Reshaping a minibinder against TusD

A phenylalanine on a helix, with a strand running alongside and arginines around it, was the landmark of the site we are going to look at. It belonged to TusD, the bacterial tRNA 2-thiouridine synthesizing protein D. The structures and binding outcomes here all came from computer predictions, and none from an experiment.

Here was the target: MMSKFIIQVNGPAYGSSASVNALRFTQASLRSGHDVVCVFFYQDGVYNSTDFNLPASDEYDVVMGWKQLAALHQVSLVNCVSAALRRGIVSQQEALENGLSHWNVQSSFIMGGLGELVTGIESADRLICF

And here was the starting minibinder, 65 residues long: GLTAEEQVEQQVEIQEEINEELEKGKSLEEIAEEYEKKYPDYDVITVEDEGNGLKAAAAVPKSLN

Structure prediction before any mutation:
């Protein structure tokens, strides 16, 4: 009865319900005994990966939710590198390689390619998109 | 037929409907039955951790994965 999921998040942290819905499903899946290969952030989903999401005090901090999930369950949070770089979402590695002295991807998220998504899909039972 | 991009968009739209029904308090069993009938090319996966009140459901195309 256990399934292995790969979760793709296409929507940003705020301004849509995509990220909070993905987090809810991922949390419930892991707590009920399913496995999650990784959470792959694609297109506008890459906006989830920066500490520069500054929600109002009465808004749910979905980015903190992803960070806590990754730490608790050892689930990889993977940005699509090309989607991220096109949107100004830059890791330390990419910043330094491009002569920049600052970056905005926080350490719980890693950069990966579409090949990592394809590999995850091949190893998972289901791909779930938000 | 739908393109790959159109299929993802359809899945996301169905997913938004499901989450709205969850917020209204509809049960996972009702959602699964309703949406599998409405969208016969989709499975509805339900997950629940009763200890924390976490309920979620997702629509997944039968022909993908």
């Amino acid at each position: 009865m256990m399934s292995k999921f790969i979760i793709q998040v296409n929507g940003p942290a705020y301004g849509s319900s995509a990220s909070v819905n993905a987090l809810r499903f991922t949390q419930a899946s892991l707590r009920s005994g399913h496995d999650v290969v990784c959470v792959f952030f694609y297109q506008d989903g890459v906006y989830n990966s920066t500490d520069f999401n500054l929600p109002a005090s009465d808004e749910y901090d979905v980015v903190m939710g992803w960070k806590q999930l990754a730490a608790l369950h050892q689930v990889s949070l993977v940005n699509c590198v090309s989607a991220a770089l096109r949107r100004g979402i830059v890791s330390q590695q990419e910043a330094l390689e491009n002569g920049l002295s600052h970056w905005n991807v926080q350490s719980s998220f890693i950069m990966g390619g579409l090949g990592e998504l394809v590999t995850g899909i091949e190893s998972a039972d289901r791909l779930i998109c938000f | 037929g739908l393109t790959a991009e159109e299929q993802v968009e359809q899945q996301v739209e169905i997913q938004e409907e499901i989450n709205e029904e969850l917020e209204k308090g509809k049960s996972l069993e009702e959602i699964a039955e309703e949406y599998e009938k409405k969208y016969p090319d989709y499975d509805v996966i339900t997950v629940e951790d009763e200890g924390n009140g976490l309920k979620a459901a997702a629509a997944v195309p039968k022909s993908l994965n």

That phenylalanine was F25. In the starting model, the binder laid two strands across it and its neighbors, while the binder's first helix reached the target's N21 and F130. The binder's D43 and D49 formed salt bridges with the target's R126 and R31, respectively. In each round, a script made substitutions in the best design so far, which I'll call the parent.

We began with K to R at position 55, on the binder's second strand. The modeled complex suggested that this left binding about where it was. The lysine had only grazed the target's R24. The arginine made a backbone hydrogen bond with R24, but also placed two positive charges close together. Perhaps the two effects canceled, and the starting design stayed the parent.

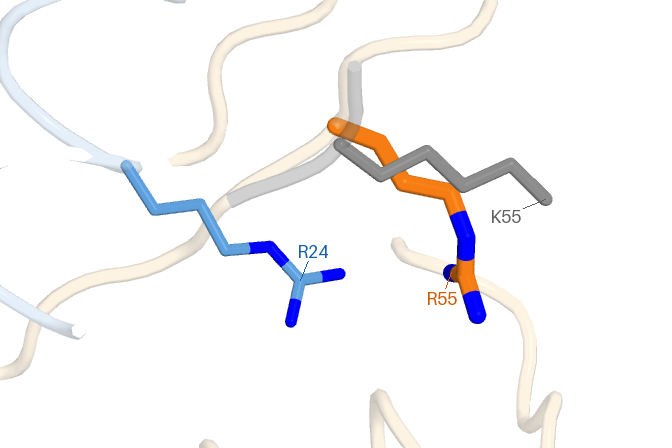
K to R at position 55 beside the target's R24, with the old side chain in gray, the new one in orange and the target in blue. In every panel, a dashed line is a polar contact in that particular model; a bond that most other predictions lack is treated as absent in the text.

Round two was N to L at position 52, in the loop between the strands. This variant's affinity was estimated to be far higher than the parent's. Where the asparagine had hardly reached the target's R31, the leucine rested against it. Arginine has a hydrocarbon stem beneath its charged tip, which plausibly suited a greasy neighbor. The binder's first helix also gained contacts: V8 and V12 met the target's C129, and Q11 hydrogen-bonded to the backbone of the target's L127. This became the parent.

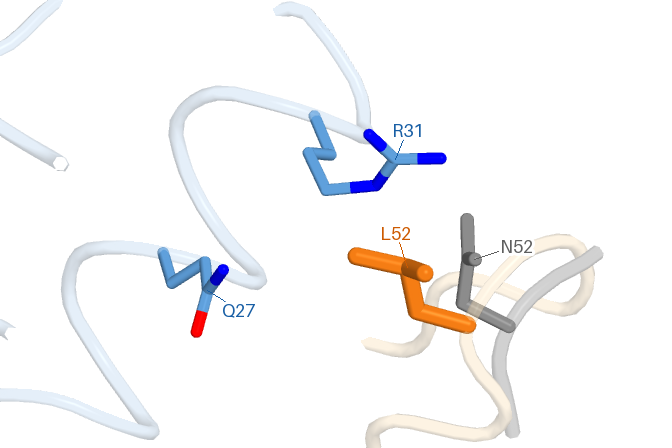
N to L at position 52, with the target's Q27 and R31.

Round three was P to G at position 61, on the second strand. With this substitution, the complex was predicted to form far less readily. The proline had made a backbone hydrogen bond with the target's R126, which the glycine scarcely touched. Proline restrains a backbone and glycine frees it, so the ring may have been holding the strand's end in place. A new contact between the binder's I45 and the target's F25 did not compensate, and the proline stayed.

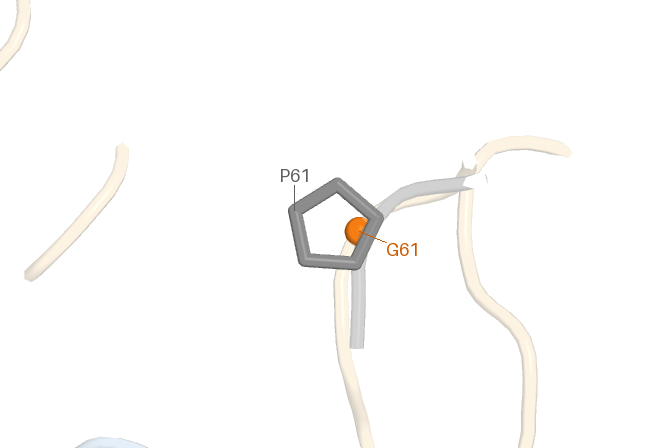
P to G at position 61, with no target residue near enough to be drawn.

Round four combined T to S at position 3, in the opening loop, with Q to N at position 11, on the first helix. The expected result was an improvement in binding. Position 3 had no lasting contact with the target either way. At position 11, the shorter amide gave up the hydrogen bond to the target's L127 and only brushed C129, where glutamine had packed. The contacts did not explain the gain, and neither substitution could be credited alone. Both were carried forward.

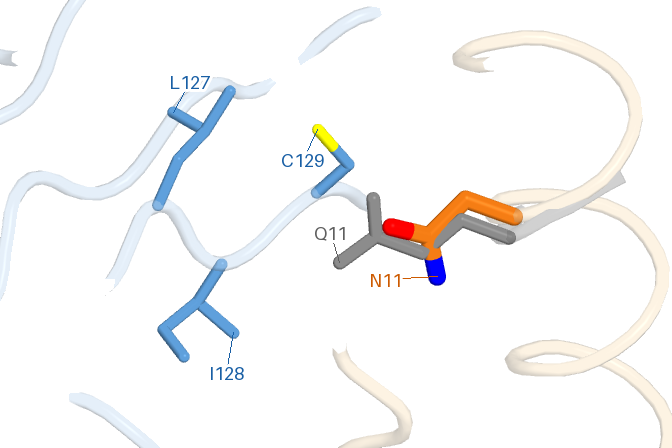
Q to N at position 11, with the target's L127, I128 and C129.

Next came Q to N at position 15, a turn further along that helix. The model suggested essentially no change in binding relative to the parent. The asparagine kept the glutamine's contact with the target's F130 and added a hydrogen bond to the backbone of C129. Elsewhere, contacts shuffled: the binder's I45 traded the target's R126 for F25, and its A58 traded I128 for F130. The exchange seemed roughly even, and Q15 was retained.

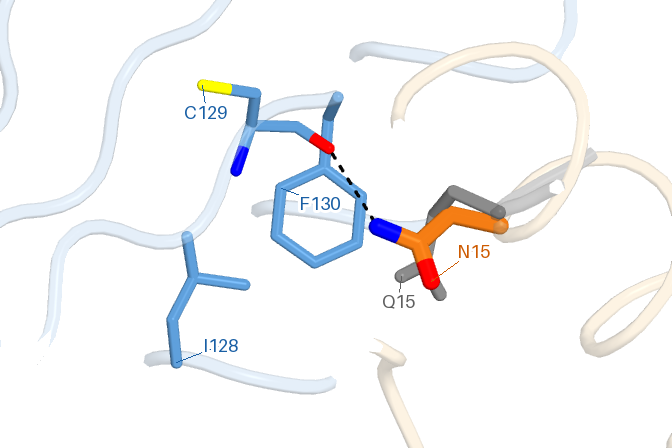
Q to N at position 15, with the target's I128, C129 and F130.

Round six paired N to D at position 19, on the first helix, with D to L at position 49, on the first strand. Affinity was estimated to be far lower than the parent's. N19 had leaned on the target's N21, and D49 had both packed and paired its charge with the target's R31. The variant could not be placed reliably on the target. Losing the salt bridge was a reasonable suspect, but so was the new negative charge at position 19. Both substitutions were dropped.

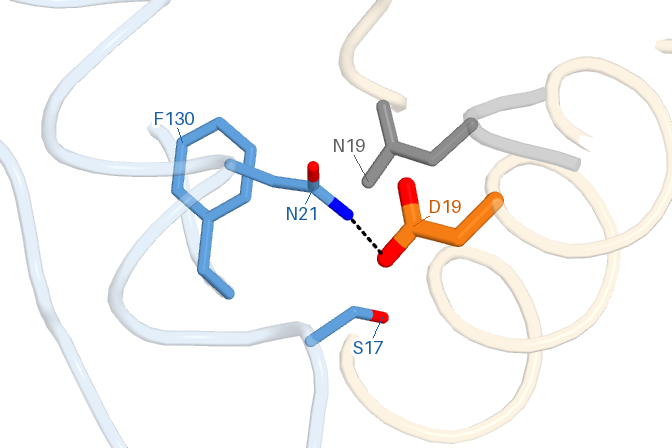
N to D at position 19, with the target's S17, N21 and F130.

Round seven was A to F at position 57, on the second strand. The complex was predicted to form much less readily. The alanine had made only glancing contact with the target's F25, and with phenylalanine no trustworthy bound arrangement emerged. Side chains alternate sides along a strand, and the binder's A56 and A58 faced the target, so a large ring between them may have crowded the binder's own fold. The alanine stayed.

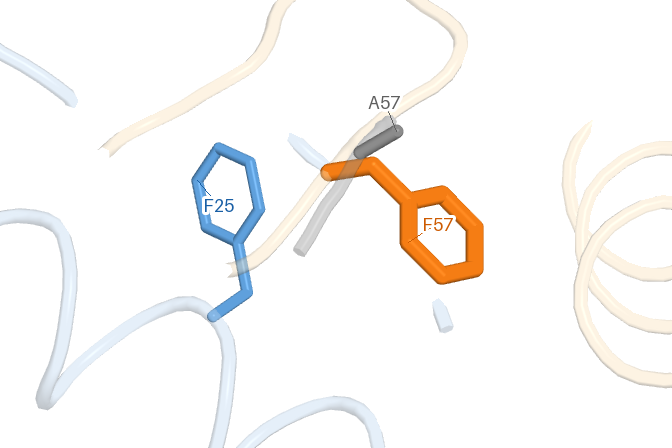
A to F at position 57, laid onto the parent's pose, with target residues including F25, I128 and F130.

In round eight the binder took on I to F at position 45, on the first strand, and the computed result was a large loss of binding. The isoleucine had nestled against the target's F5 and R126, whereas the variant's position was too uncertain to read contacts from. Both side chains are hydrophobic, so I would infer a problem of shape, with a broad, flat ring unable to replace a compact branch. The parent was unchanged.

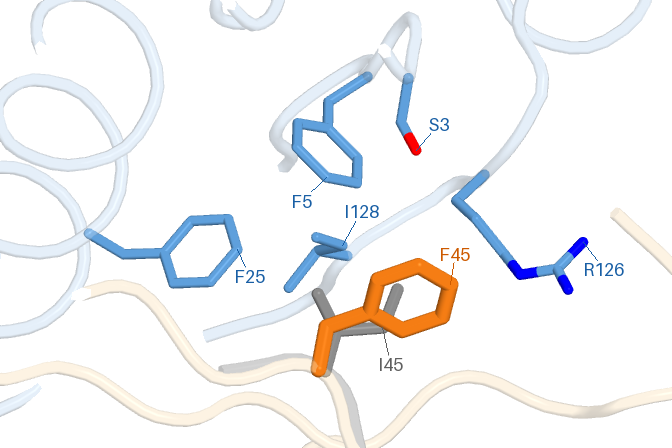
I to F at position 45, with target residues including F5, F25 and R126.

Round nine brought E to A at position 5, on the first helix, and V to I at position 60, on the second strand. The modeled complex suggested much looser binding. Position 5 made no steady contact before or after. The isoleucine kept the valine's contact with the target's R126 and reached I128 as well, so the contacts offered no clear explanation. Extra bulk at position 60 or the lost charge at position 5 could have mattered. Neither substitution was kept.

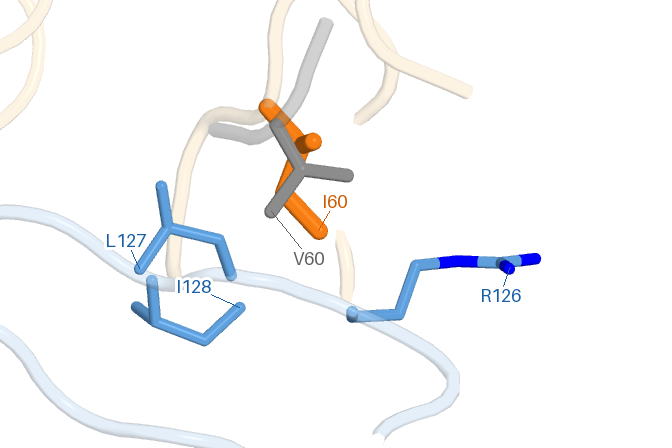
V to I at position 60, with the target's R126, L127 and I128.

Round ten was V to A at position 47, on the first strand. Estimated affinity fell far below the parent's. The valine had spanned F25, A28 and S29 on the target's helix, while the alanine reached only A28. Trimming that branch probably left a hollow in the middle of the interface. The binder's D43 and I45 picked up some packing, but the valine remained.

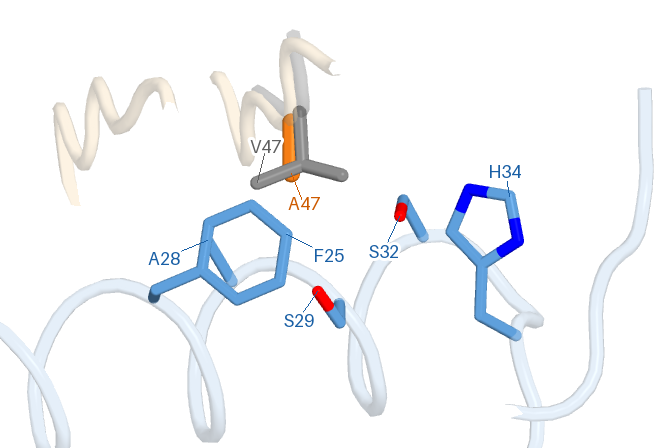
V to A at position 47, with target residues including F25, A28 and S29.

Round eleven joined L to Q at position 52, in the loop, to L to F at position 54, on the second strand. With both in place, the complex was expected to form less readily. The glutamine lost the leucine's steady contact with the target's R31. The phenylalanine kept position 54 against the target's Q27 and A28 and extended to R31 itself, while the binder's V60 slipped off the target's R126. The loop's lost packing may have contributed, though this pair alone could not divide the blame. It was set aside.

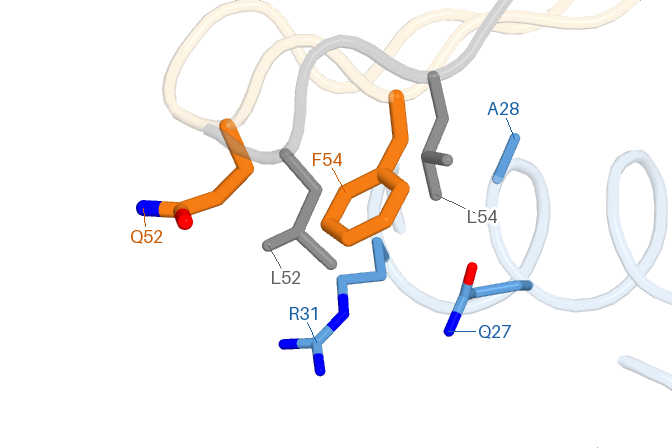
L to F at position 54 and L to Q at position 52, with the target's Q27, A28 and R31.

Round twelve gave the binder L to H at position 54, and the predicted result was a large loss of binding. The leucine had covered the target's Q27 and A28, but the histidine variant found no dependable placement. A polar ring was probably a poor partner for the methyl group of A28, particularly as the nonpolar phenylalanine had still packed there. The leucine stayed.

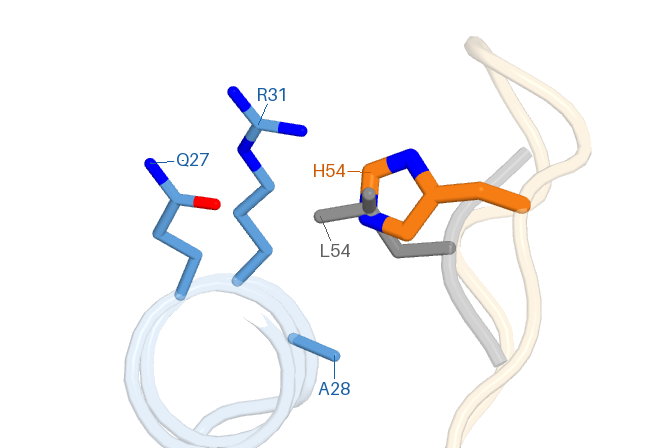
L to H at position 54, with the target's Q27, A28 and R31.

Round thirteen was L to Q at position 52 on its own. The model suggested that it loosened binding. This time the glutamine did lie against the target's R31, as the leucine had, and the binder's L22 and K55 gained contacts with the target's R24. So reaching R31 was apparently not enough. With both asparagine and glutamine faring worse than leucine, the likeliest reading was a preference for a nonpolar side chain, which might also account for round eleven. The parent stood.

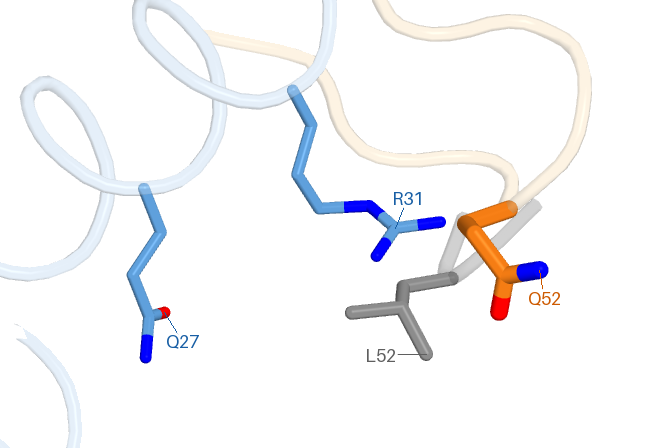
L to Q at position 52, with the target's Q27 and R31.

Round fourteen was V to A at position 60. This variant's affinity was estimated to be higher than the parent's. The alanine still packed against the target's R126 and now made a backbone hydrogen bond with it too. On the binder's first strand, E48 gained a backbone hydrogen bond with the target's S32, while D43 and I45 settled onto the target's R126 and F25, respectively. A smaller side chain may have let the strands sit closer, which would fit the poor showing of the pair containing isoleucine here. This became the parent.

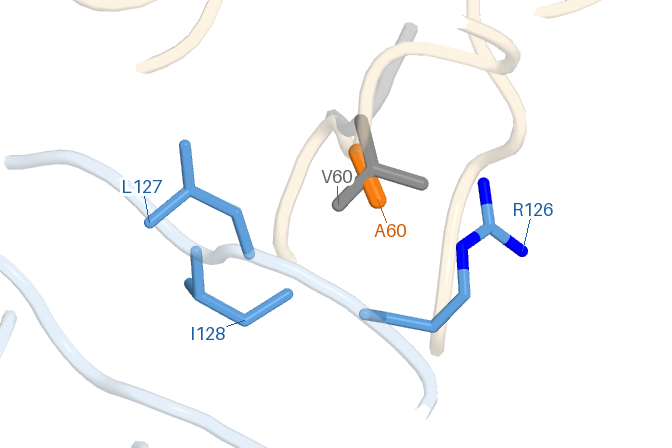
V to A at position 60, with the target's R126, L127 and I128.

Round fifteen changed both strands, with D to E at position 49 and P to V at position 61. The complex was predicted to form far less readily. D49 had held the salt bridge to the target's R31, and P61 a backbone hydrogen bond to the target's R126. The variant gave no reliable structure of the complex. Glutamate kept the charge but lengthened its reach, and valine removed the proline's restraint, so either could have been responsible. Both were discarded.

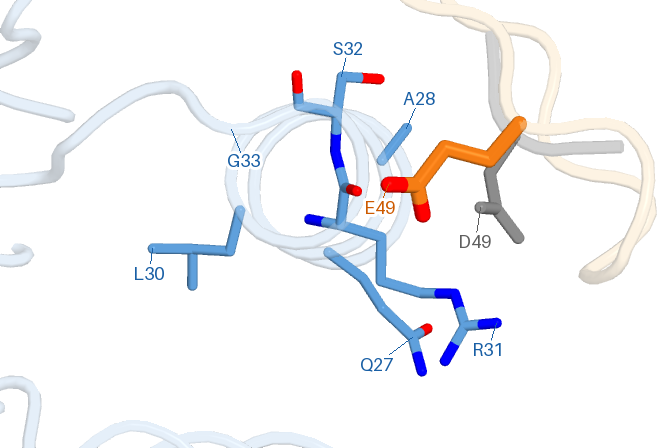
D to E at position 49, laid onto the parent's pose, with target residues including A28, R31 and S32.

In round sixteen the binder took on Q to L at position 15, and the expected result was a large loss of binding. Like the glutamine, the leucine lay against the target's F130. The losses appeared on the binder's strands: E48 and A60 gave up their backbone hydrogen bonds with the target's S32 and R126, and A58 left the target's I128. Since the smaller, polar asparagine had been tolerated, a greasy branch here may have shifted how the whole binder sat. The glutamine stayed.

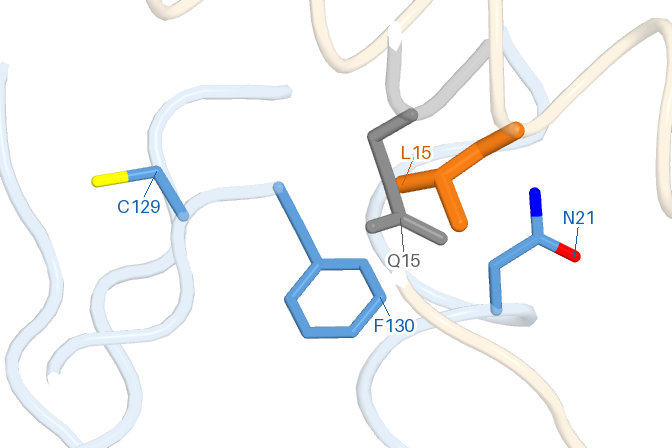
Q to L at position 15, with the target's N21, C129 and F130.

Round seventeen paired D to K at position 49 with A to Q at position 57. The modeling suggested much weaker binding than the parent's, and left the variant's placement unresolved. Lysine put a positive charge where aspartate had paired with the target's R31, and glutamine added bulk where alanine had just skimmed the target's F25. Repulsion and crowding were both plausible, but could not be separated. Neither substitution was carried forward.

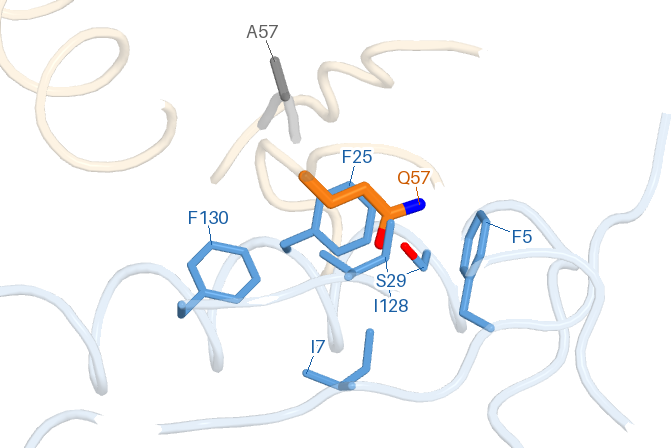
A to Q at position 57, laid onto the parent's pose, with target residues including F25, I128 and F130.

The best design overall was therefore the one from round fourteen, predicted to bind far better than the start. It carried T to S at position 3, Q to N at position 11, N to L at position 52 and V to A at position 60.

Here was its sequence: GLSAEEQVEQNVEIQEEINEELEKGKSLEEIAEEYEKKYPDYDVITVEDEGLGLKAAAAAPKSLN

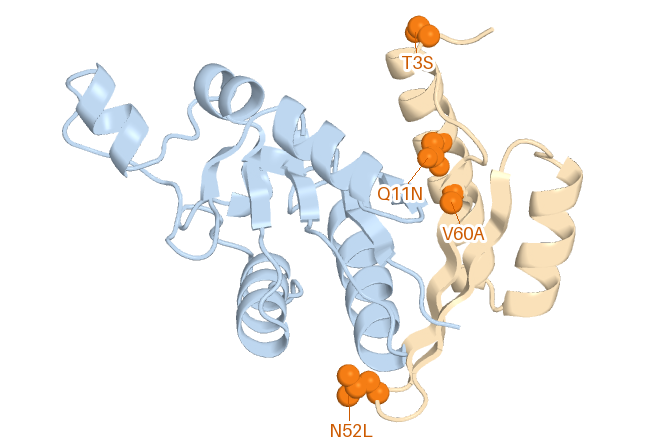
The whole final complex, with the target in pale blue, the binder in pale orange and the side chains that differ from the start as orange spheres.

So what did this target want from a binder? The predictions favored two strands presenting closely fitted nonpolar side chains around the target's F25 and A28: branched ones at the binder's I45, V47 and L54, beside the small A56 and A58, which were never varied. At one edge, they favored the binder's L52 against the target's R31, alongside the D49 salt bridge, although D49 was only ever replaced in pairs. At the other, they favored a small A60 and a rigid P61, whose backbones bonded to the target's R126. On the binder's helix, they favored an amide at position 15 next to the target's F130.

The predictions argued against a ring at position 45, a shortened side chain at 47, polar replacements at 52 and 54, bulk at 57, leucine at 15 and losing the proline at 61. They also gave no reason to chase contacts for their own sake, since several variants gained new ones and were still predicted to bind less well.